Design review of a nanobody against a Eubacteriales four-helix bundle protein

The starting design is a 116-residue nanobody that sits against a helical face of its target, a four-helix bundle protein from Eubacteriales, using CDR3, part of CDR2 and nearby framework. All structures and binding outcomes described here are computed predictions, not measurements.

Target sequence: MKSHTIINKGFQYSIRTAELVRYLQEQKKGFPLSEKLLSCGLEAGMHCRQGEGEKDLHKLAAENIKKADFIIEMAVYAGYLTEKQSLPIREEGSALLELLQQTEKST

Starting design: QVQLQESGGGLVQPGGSLRLSCAASGDISRNSLLGWYRQSPGKQRELVATIYGDRSFNHVYSVKGRFTISRENAKNAWYLQMNSLKPEDTGVYYCHARLNFDRDSWGQGTQVTVSS

A model of the two together, with the target as the first chain:
């Protein structure tokens, strides 16, 4: 039940990350960490799908969400995003992270 | 700010069909992710189907082959055709549009009740 929700939220997170990376790459000076951000977002979603019932893979998904969130914060501080622009993806990531941590405890 | 309005919900018997419509108050670009979510009583809102460009995706196995999402760009609208409805499909259905990575819009929801 919750693992299917995690799979769908992971998929949505990966798509939003890719959309953000496209925006960052279209800026005149380009954000240097765009490729790392894309990798983190895609791996988060991939581990959510692969980790159905697997605690270790959900931990890897959580690690990638945390890395992505830090990179997004750096993009805001470096002026590639406004704080307002970052809120939807940061909130989506936080909600998914919370869900991943809840399934870890339900054993 | 784009506003979304659902229509087409209601009460239907098991095995029946409904077509949900979502109308947007402004232009929906070809790069918008459009979708339908549902929330059953006592459960979290779940993604049912999405359409991006010309490609559609079903996200709930139990509706595979029964629900079809489509879009009509000239009307800034998209649809969820629901066939062979079951009581488990009962819930509030929300249309959703993601206009950019940072802009999501939601409808207010339309009730679908499948009951004899």
């Amino acid at each position: 039940m919750k693992s299917h929700t995690i799979i769908n939220k992971g998929f949505q997170y990966s798509i939003r990350t890719a959309e953000l990376v496209r925006y960052l790459q279209e800026q005149k000076k380009g954000f240097p960490l765009s490729e790392k951000l894309l990798s983190c977002g895609l791996e988060a979603g991939m581990h959510c799908r692969q980790g159905e019932g697997e605690k270790d893979l959900h931990k890897l998904a959580a690690e990638n969400i945390k890395k992505a969130d830090f990179i997004i914060e750096m993009a805001v501080y470096a002026g590639y995003l406004t704080e307002k622009q970052s809120l939807p993806i940061r909130e989506e990531g936080s909600a998914l992270l919370e869900l991943l941590q809840q399934t870890e405890k339900s054993t | 700010q784009v506003q979304l309005q659902e229509s087409g919900g209601g009460l239907v018997q098991p095995g029946g069909s409904l077509r949900l419509s979502c109308a947007a108050s402004g232009d929906i670009s070809r790069n918008s992710l459009l979708g339908w979510y549902r929330q059953s009583p006592g459960k979290q809102r779940e993604l049912v189907a999405t359409i991006y460009g010309d490609r559609s995706f079903n996200h709930v196995y139990s509706v595979k082959g029964r629900f079809t999402i489509s879009r009509e760009n000239a009307k800034n609208a998209w649809y969820l055709q629901m066939n062979s409805l079951k009581p488990e499909d009962t819930g509030v259905y929300y249309c959703h549009a993601r206009l950019n990575f940072d802009r999501d819009s939601w409808g207010q929801g339309t009730q679908v009740t499948v009951s004899s």

Numbering runs sequentially along each chain and follows no antibody scheme. In the binder's CDR3, F101 rests among target E19, L20, Y23, L81 and Q85, while D102 leans on target Q85 and P88. Binder R98 and D104 form salt bridges with target E19 and R16, respectively. Toward the target's N-terminus, CDR2 residue H59 meets target N8 and F11, and framework residues L47 and Y61 touch target Q12 and H4, respectively. Every swap is made in the binder and judged against the parent sequence, meaning the best design up to that point.

The first variant is F57W, in CDR2, where the phenylalanine has no consistent contact with the target. According to the structural model, the swap increases binding, and it is carried forward. W57 lies against target F11, so the larger ring may bridge a gap that phenylalanine leaves in this design.

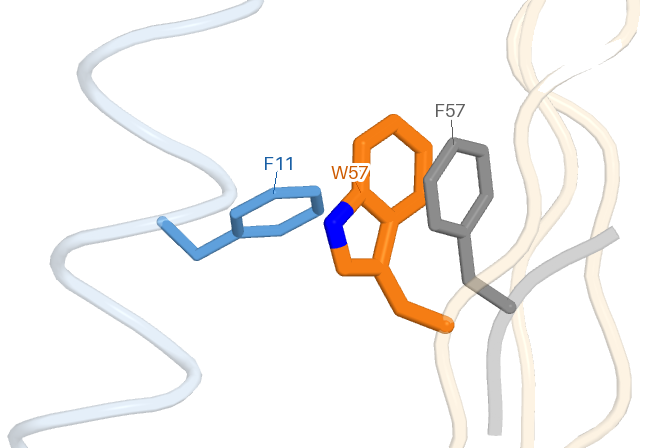
F57W beside target F11, with the old side chain in gray, the new one in orange and the target in blue. Here and below, any dashes link polar atoms that lie close in one sampled model; the discussion ignores those that don't recur across predictions.

D104N replaces the CDR3 aspartate that pairs with target R16. The predicted interface is plausibly far less stable, and the parent sequence stays. The model finds no reliable placement for the variant. Asparagine is close to aspartate in size but neutral, which points to the lost charge as the cause.

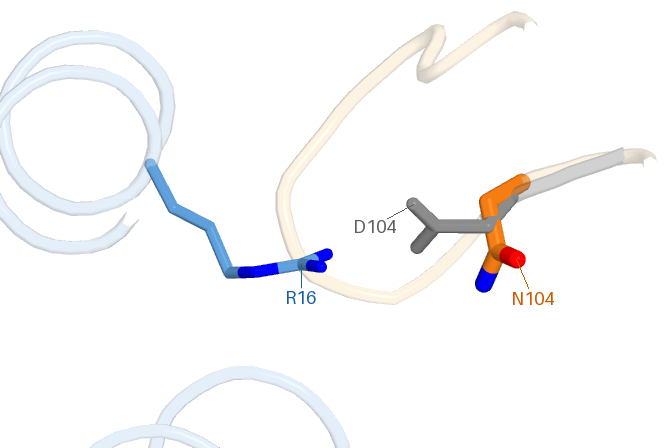
D104N laid onto the parent's pose, with target R16.

F101L changes the CDR3 residue that lies among target E19, L20, Y23, L81 and Q85 and makes a backbone hydrogen bond to target R16. With this swap, the binder is expected to bind much less tightly, so F101 is retained. No convincing complex emerges. Leucine is also hydrophobic, but probably cannot fill the site as a flat ring does.

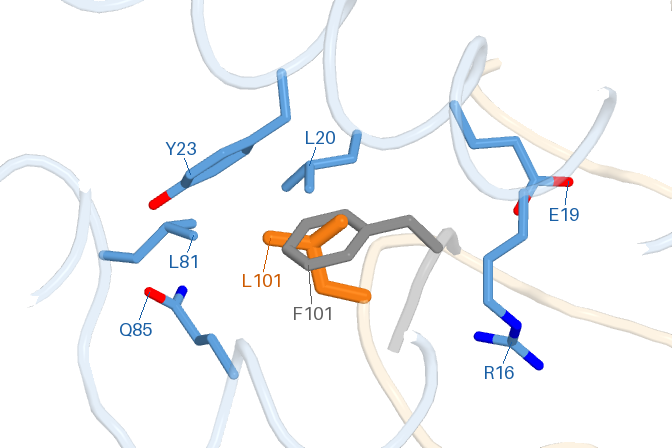
F101L among target R16, E19, L20, Y23, L81 and Q85.

N100F puts a ring at a CDR3 position that only grazes target E19. Predicted affinity will probably fall sharply, and the swap is dropped. The binder's placement becomes uncertain. So slight an original contact does not explain this, though a rigid, bulky neighbour might disturb the seating of binder F101.

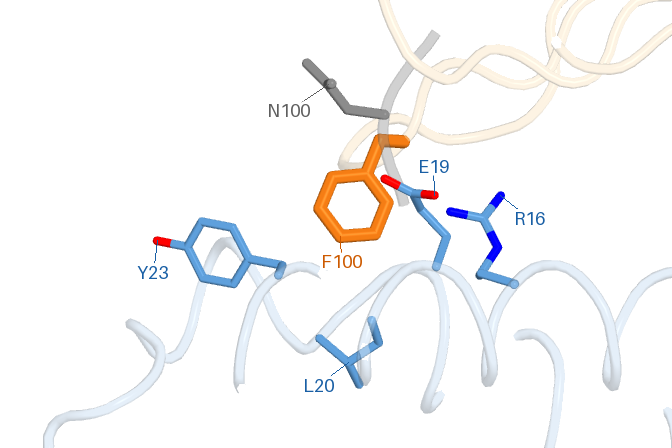
N100F with target R16, E19, L20 and Y23.

R55V+N100K changes a CDR2 arginine with no lasting target contact, along with the same asparagine at the edge of target E19. In the structural model, the pair increases binding, and both swaps enter the parent sequence. Neither V55 nor K100 holds a contact with the target, so the gain is unexplained and cannot be assigned to either one.

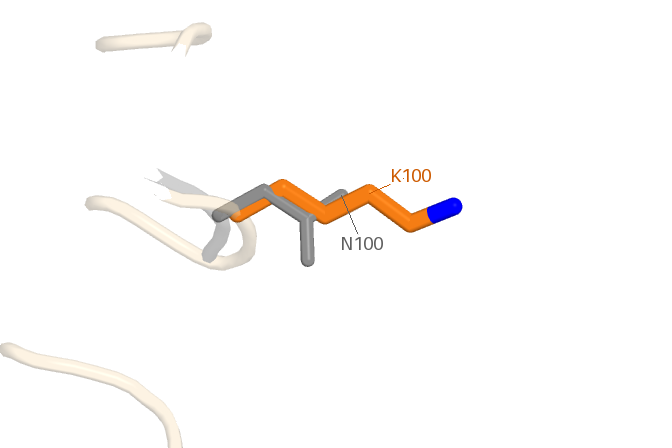
N100K, with no target residue near enough to be drawn.

F101A reduces the ring beside target L20, Y23 and L81 to a methyl group. The modelled interface is plausibly much less stable, and the variant is set aside. It has no dependable pose, presumably because alanine leaves that hydrophobic site mostly empty.

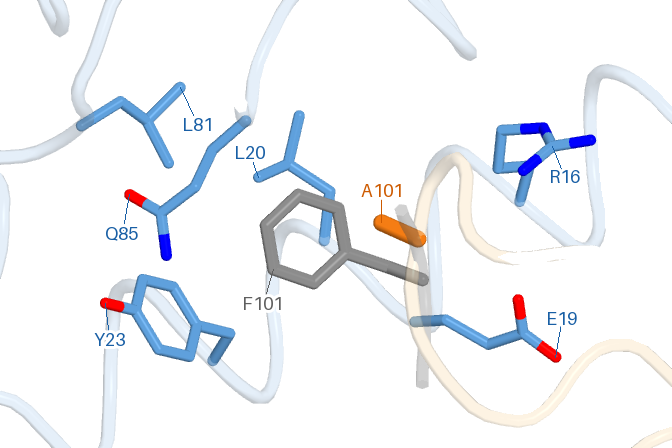
F101A laid onto the parent's pose, with target R16, E19, L20, Y23, L81 and Q85.

D102Y replaces the CDR3 aspartate resting on target Q85 and P88. The binder is expected to bind far less tightly, so D102 stays. The model cannot place this variant with confidence. Tyrosine may be too large for the space between the loop and the target helix.

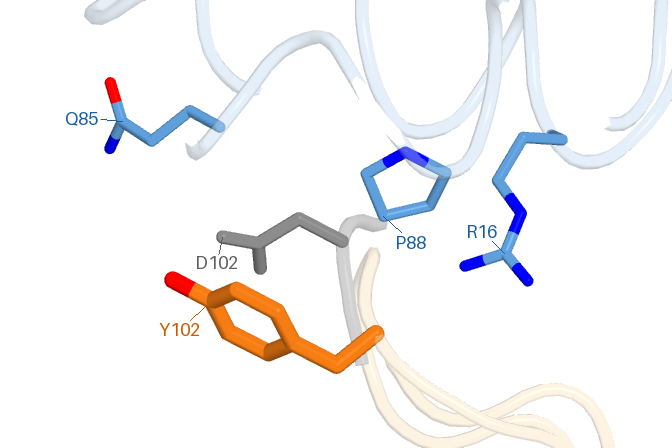
D102Y with target R16, Q85 and P88.

R98M removes a CDR3 arginine that forms a salt bridge with target E19 but also presses against the positively charged target R16. Predicted affinity will probably rise substantially, and the swap is carried forward. M98 still lies against target R16. Elsewhere, binder N31 gains contact with target E19, and binder L33 and T50 with target F11. A neutral, flexible chain likely keeps the packing while relieving repulsion, letting the other loops settle closer. That appears to outweigh the lost salt bridge.

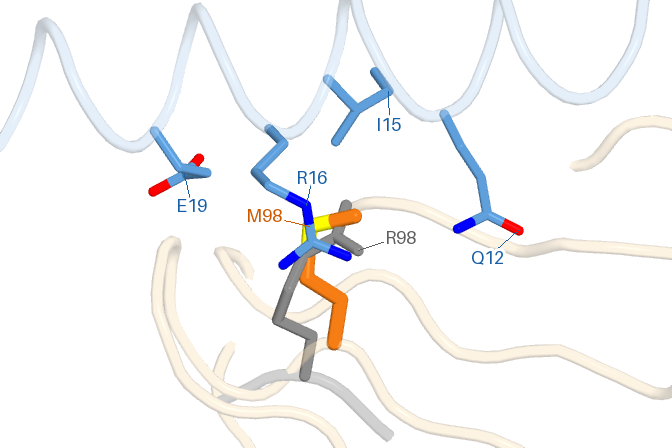
R98M with target Q12, I15, R16 and E19.

F101L is now made in the parent sequence containing M98, again replacing the ring held by target L20, Y23, L81 and their neighbours. According to the structural model, it greatly decreases binding, and it is not kept. The pose is again unresolved, suggesting that the added contacts elsewhere cannot make up for the ring.

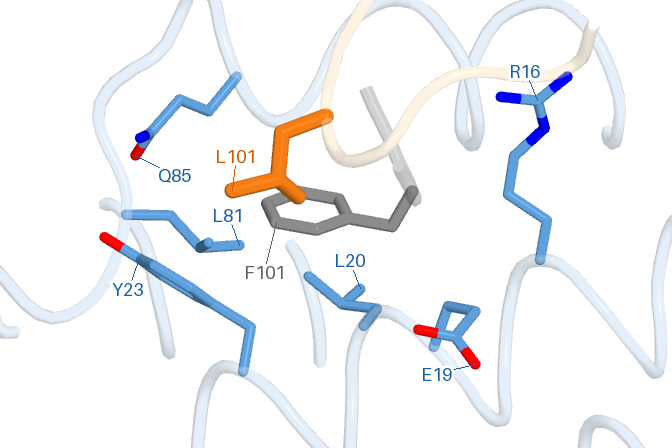
F101L with target R16, E19, L20, Y23, L81 and Q85.

W57F restores the original CDR2 residue where tryptophan touches target F11. The predicted interface is plausibly about as stable as before, and the parent sequence keeps W57. F57 now reaches target F11 too, which it did not do consistently at the start. The intervening swaps may have brought the loop close enough for either ring to serve.

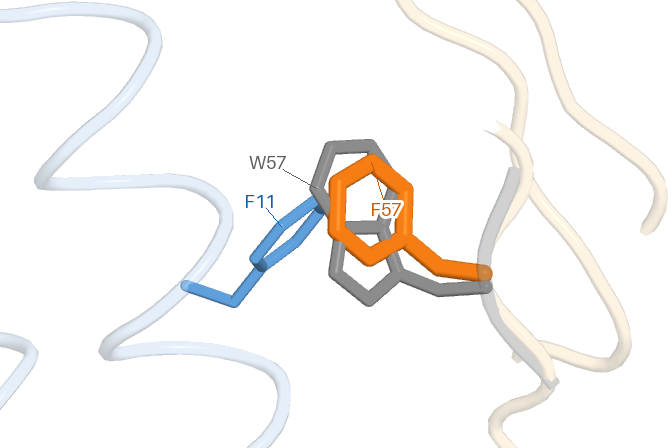
W57F beside target F11.

F101L+D102P changes both the ring in the site around target L20 and Y23 and the aspartate on target Q85 and P88. With this pair, the binder is expected to bind much less tightly, and neither swap is kept. It adopts a different pose, in which L101 makes a backbone hydrogen bond to target R49 and P102 brushes target I7 and R49. Proline may distort the loop, but F101L alone is already enough for a large predicted loss.

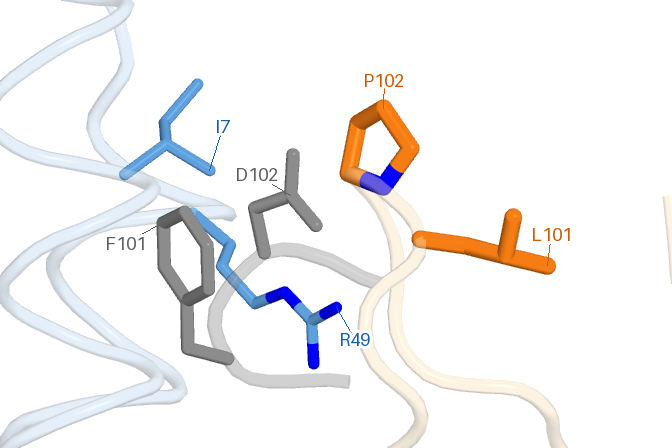
F101L+D102P with target I7 and R49, the parent laid onto the variant's pose.

D104S puts a small, neutral side chain in place of the salt bridge partner of target R16. Computed affinity will probably drop steeply, so D104 remains. S104 does hydrogen bond to target R16, but packing is lost between binder H59 and target N8, and between binder D102 and target P88. A neutral hydrogen bond seems unable to hold the binder in position as the charged pair does.

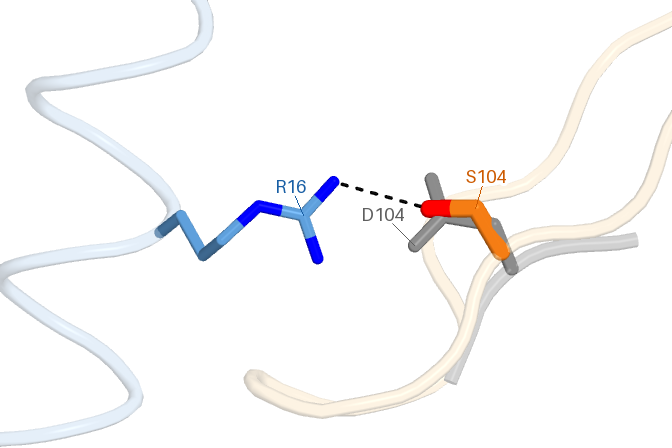
D104S beside target R16.

N31Q+D102T alters a CDR1 asparagine that hydrogen bonds to target E19 and touches target R22, together with the aspartate on target Q85 and P88. The structural model indicates that the pair decreases binding, and the parent sequence stands. Q31 still touches target E19 and R22 but loses the hydrogen bond. T102 gives up the aspartate's packing and makes a backbone hydrogen bond to target R16, while binder F101 loses its own. Binder M98 gains contact with target Q12. Either the longer amide or a shift in CDR3 could account for the decline.

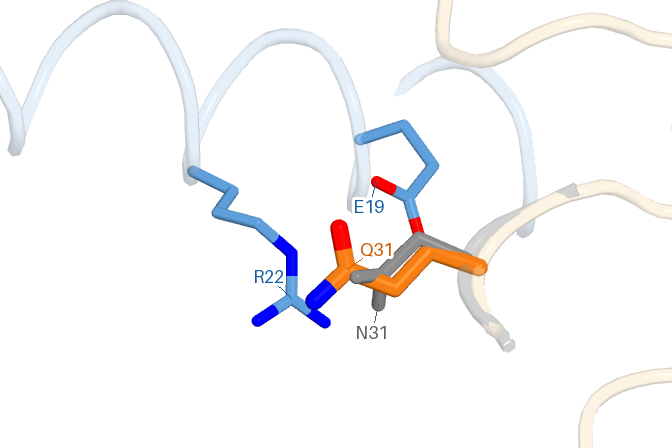
N31Q with target E19 and R22.

F101V places a short, branched side chain where the ring meets target L20, Y23 and L81. The computed interface is plausibly far less stable, and the swap is discarded. No trustworthy pose results. Like leucine and alanine, valine probably covers too little of the site.

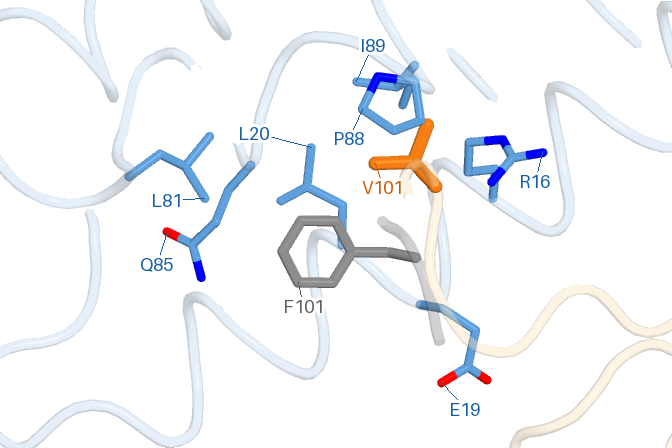
F101V laid onto the parent's pose, with target R16, E19, L20, L81, Q85, P88 and I89.

D104F exchanges the aspartate paired with target R16 for an aromatic ring. The binder is expected to bind far less tightly, leaving the parent sequence unchanged. Its position on the target is poorly defined. Rings can stack against arginine, but this result, like those for asparagine and serine, suggests that a negative charge is needed here.

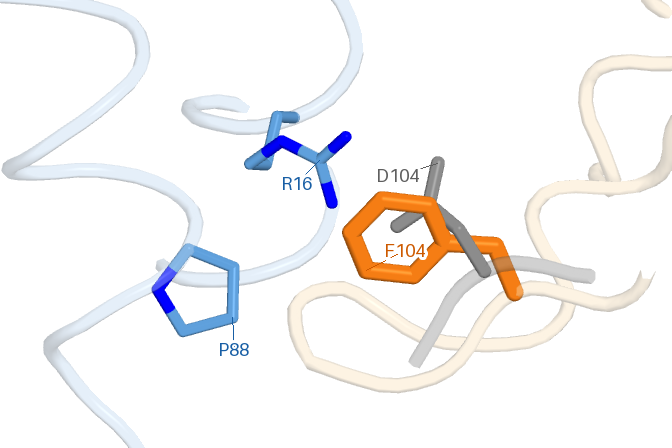
D104F with target R16 and P88.

L33T+F101M changes the CDR1 leucine lying on target F11 and I15, as well as the ring beside target L20, Y23 and L81. Predicted affinity will probably decrease greatly, and the pair is not adopted. The model settles on no clear arrangement. Both swaps could weaken hydrophobic packing, and their effects cannot be separated.

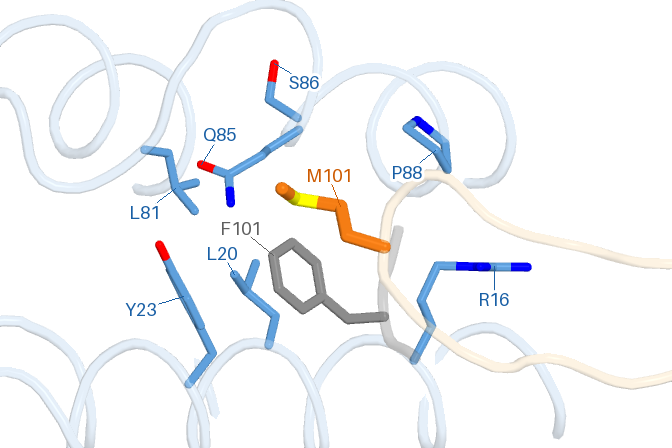
F101M laid onto the parent's pose, with target R16, L20, Y23, L81, Q85, S86 and P88.

The best design overall is R55V+F57W+R98M+N100K. It is predicted to bind far better than the starting design, with a confidently modelled interface.

Final design: QVQLQESGGGLVQPGGSLRLSCAASGDISRNSLLGWYRQSPGKQRELVATIYGDVSWNHVYSVKGRFTISRENAKNAWYLQMNSLKPEDTGVYYCHAMLKFDRDSWGQGTQVTVSS

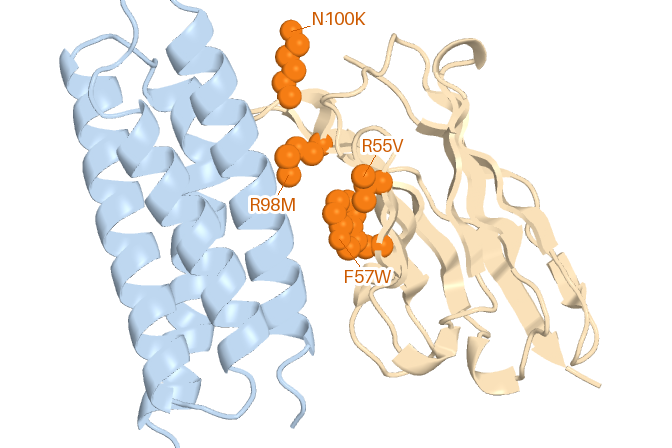
The whole final complex, with the target in pale blue, the binder in pale orange and the side chains that differ from the start as orange spheres.

Against this target, the predictions favor a CDR3 anchored by phenylalanine at binder position 101, among target E19, L20, Y23, L81 and Q85. Around target R16, they favor a negatively charged aspartate at binder 104 and a neutral packing residue such as methionine at binder 98. Aspartate is also the best of the residues tried at binder 102, against target Q85 and P88.

The modelled interface also has a hydrophobic patch, where binder L33, T50, H59 and either tryptophan or phenylalanine at 57 gather around target F11, and binder L33 and Y52 cover target I15. Hydrogen bonds join binder N31 and Y52 to target E19, binder Y37 to target Q12, and binder H59 to target N8, although none of these bonds is tested in isolation. The predictions argue against aliphatic replacements at binder 101, loss of the charge at 104, bulky rings at 100 or 102, and a positive charge next to target R16.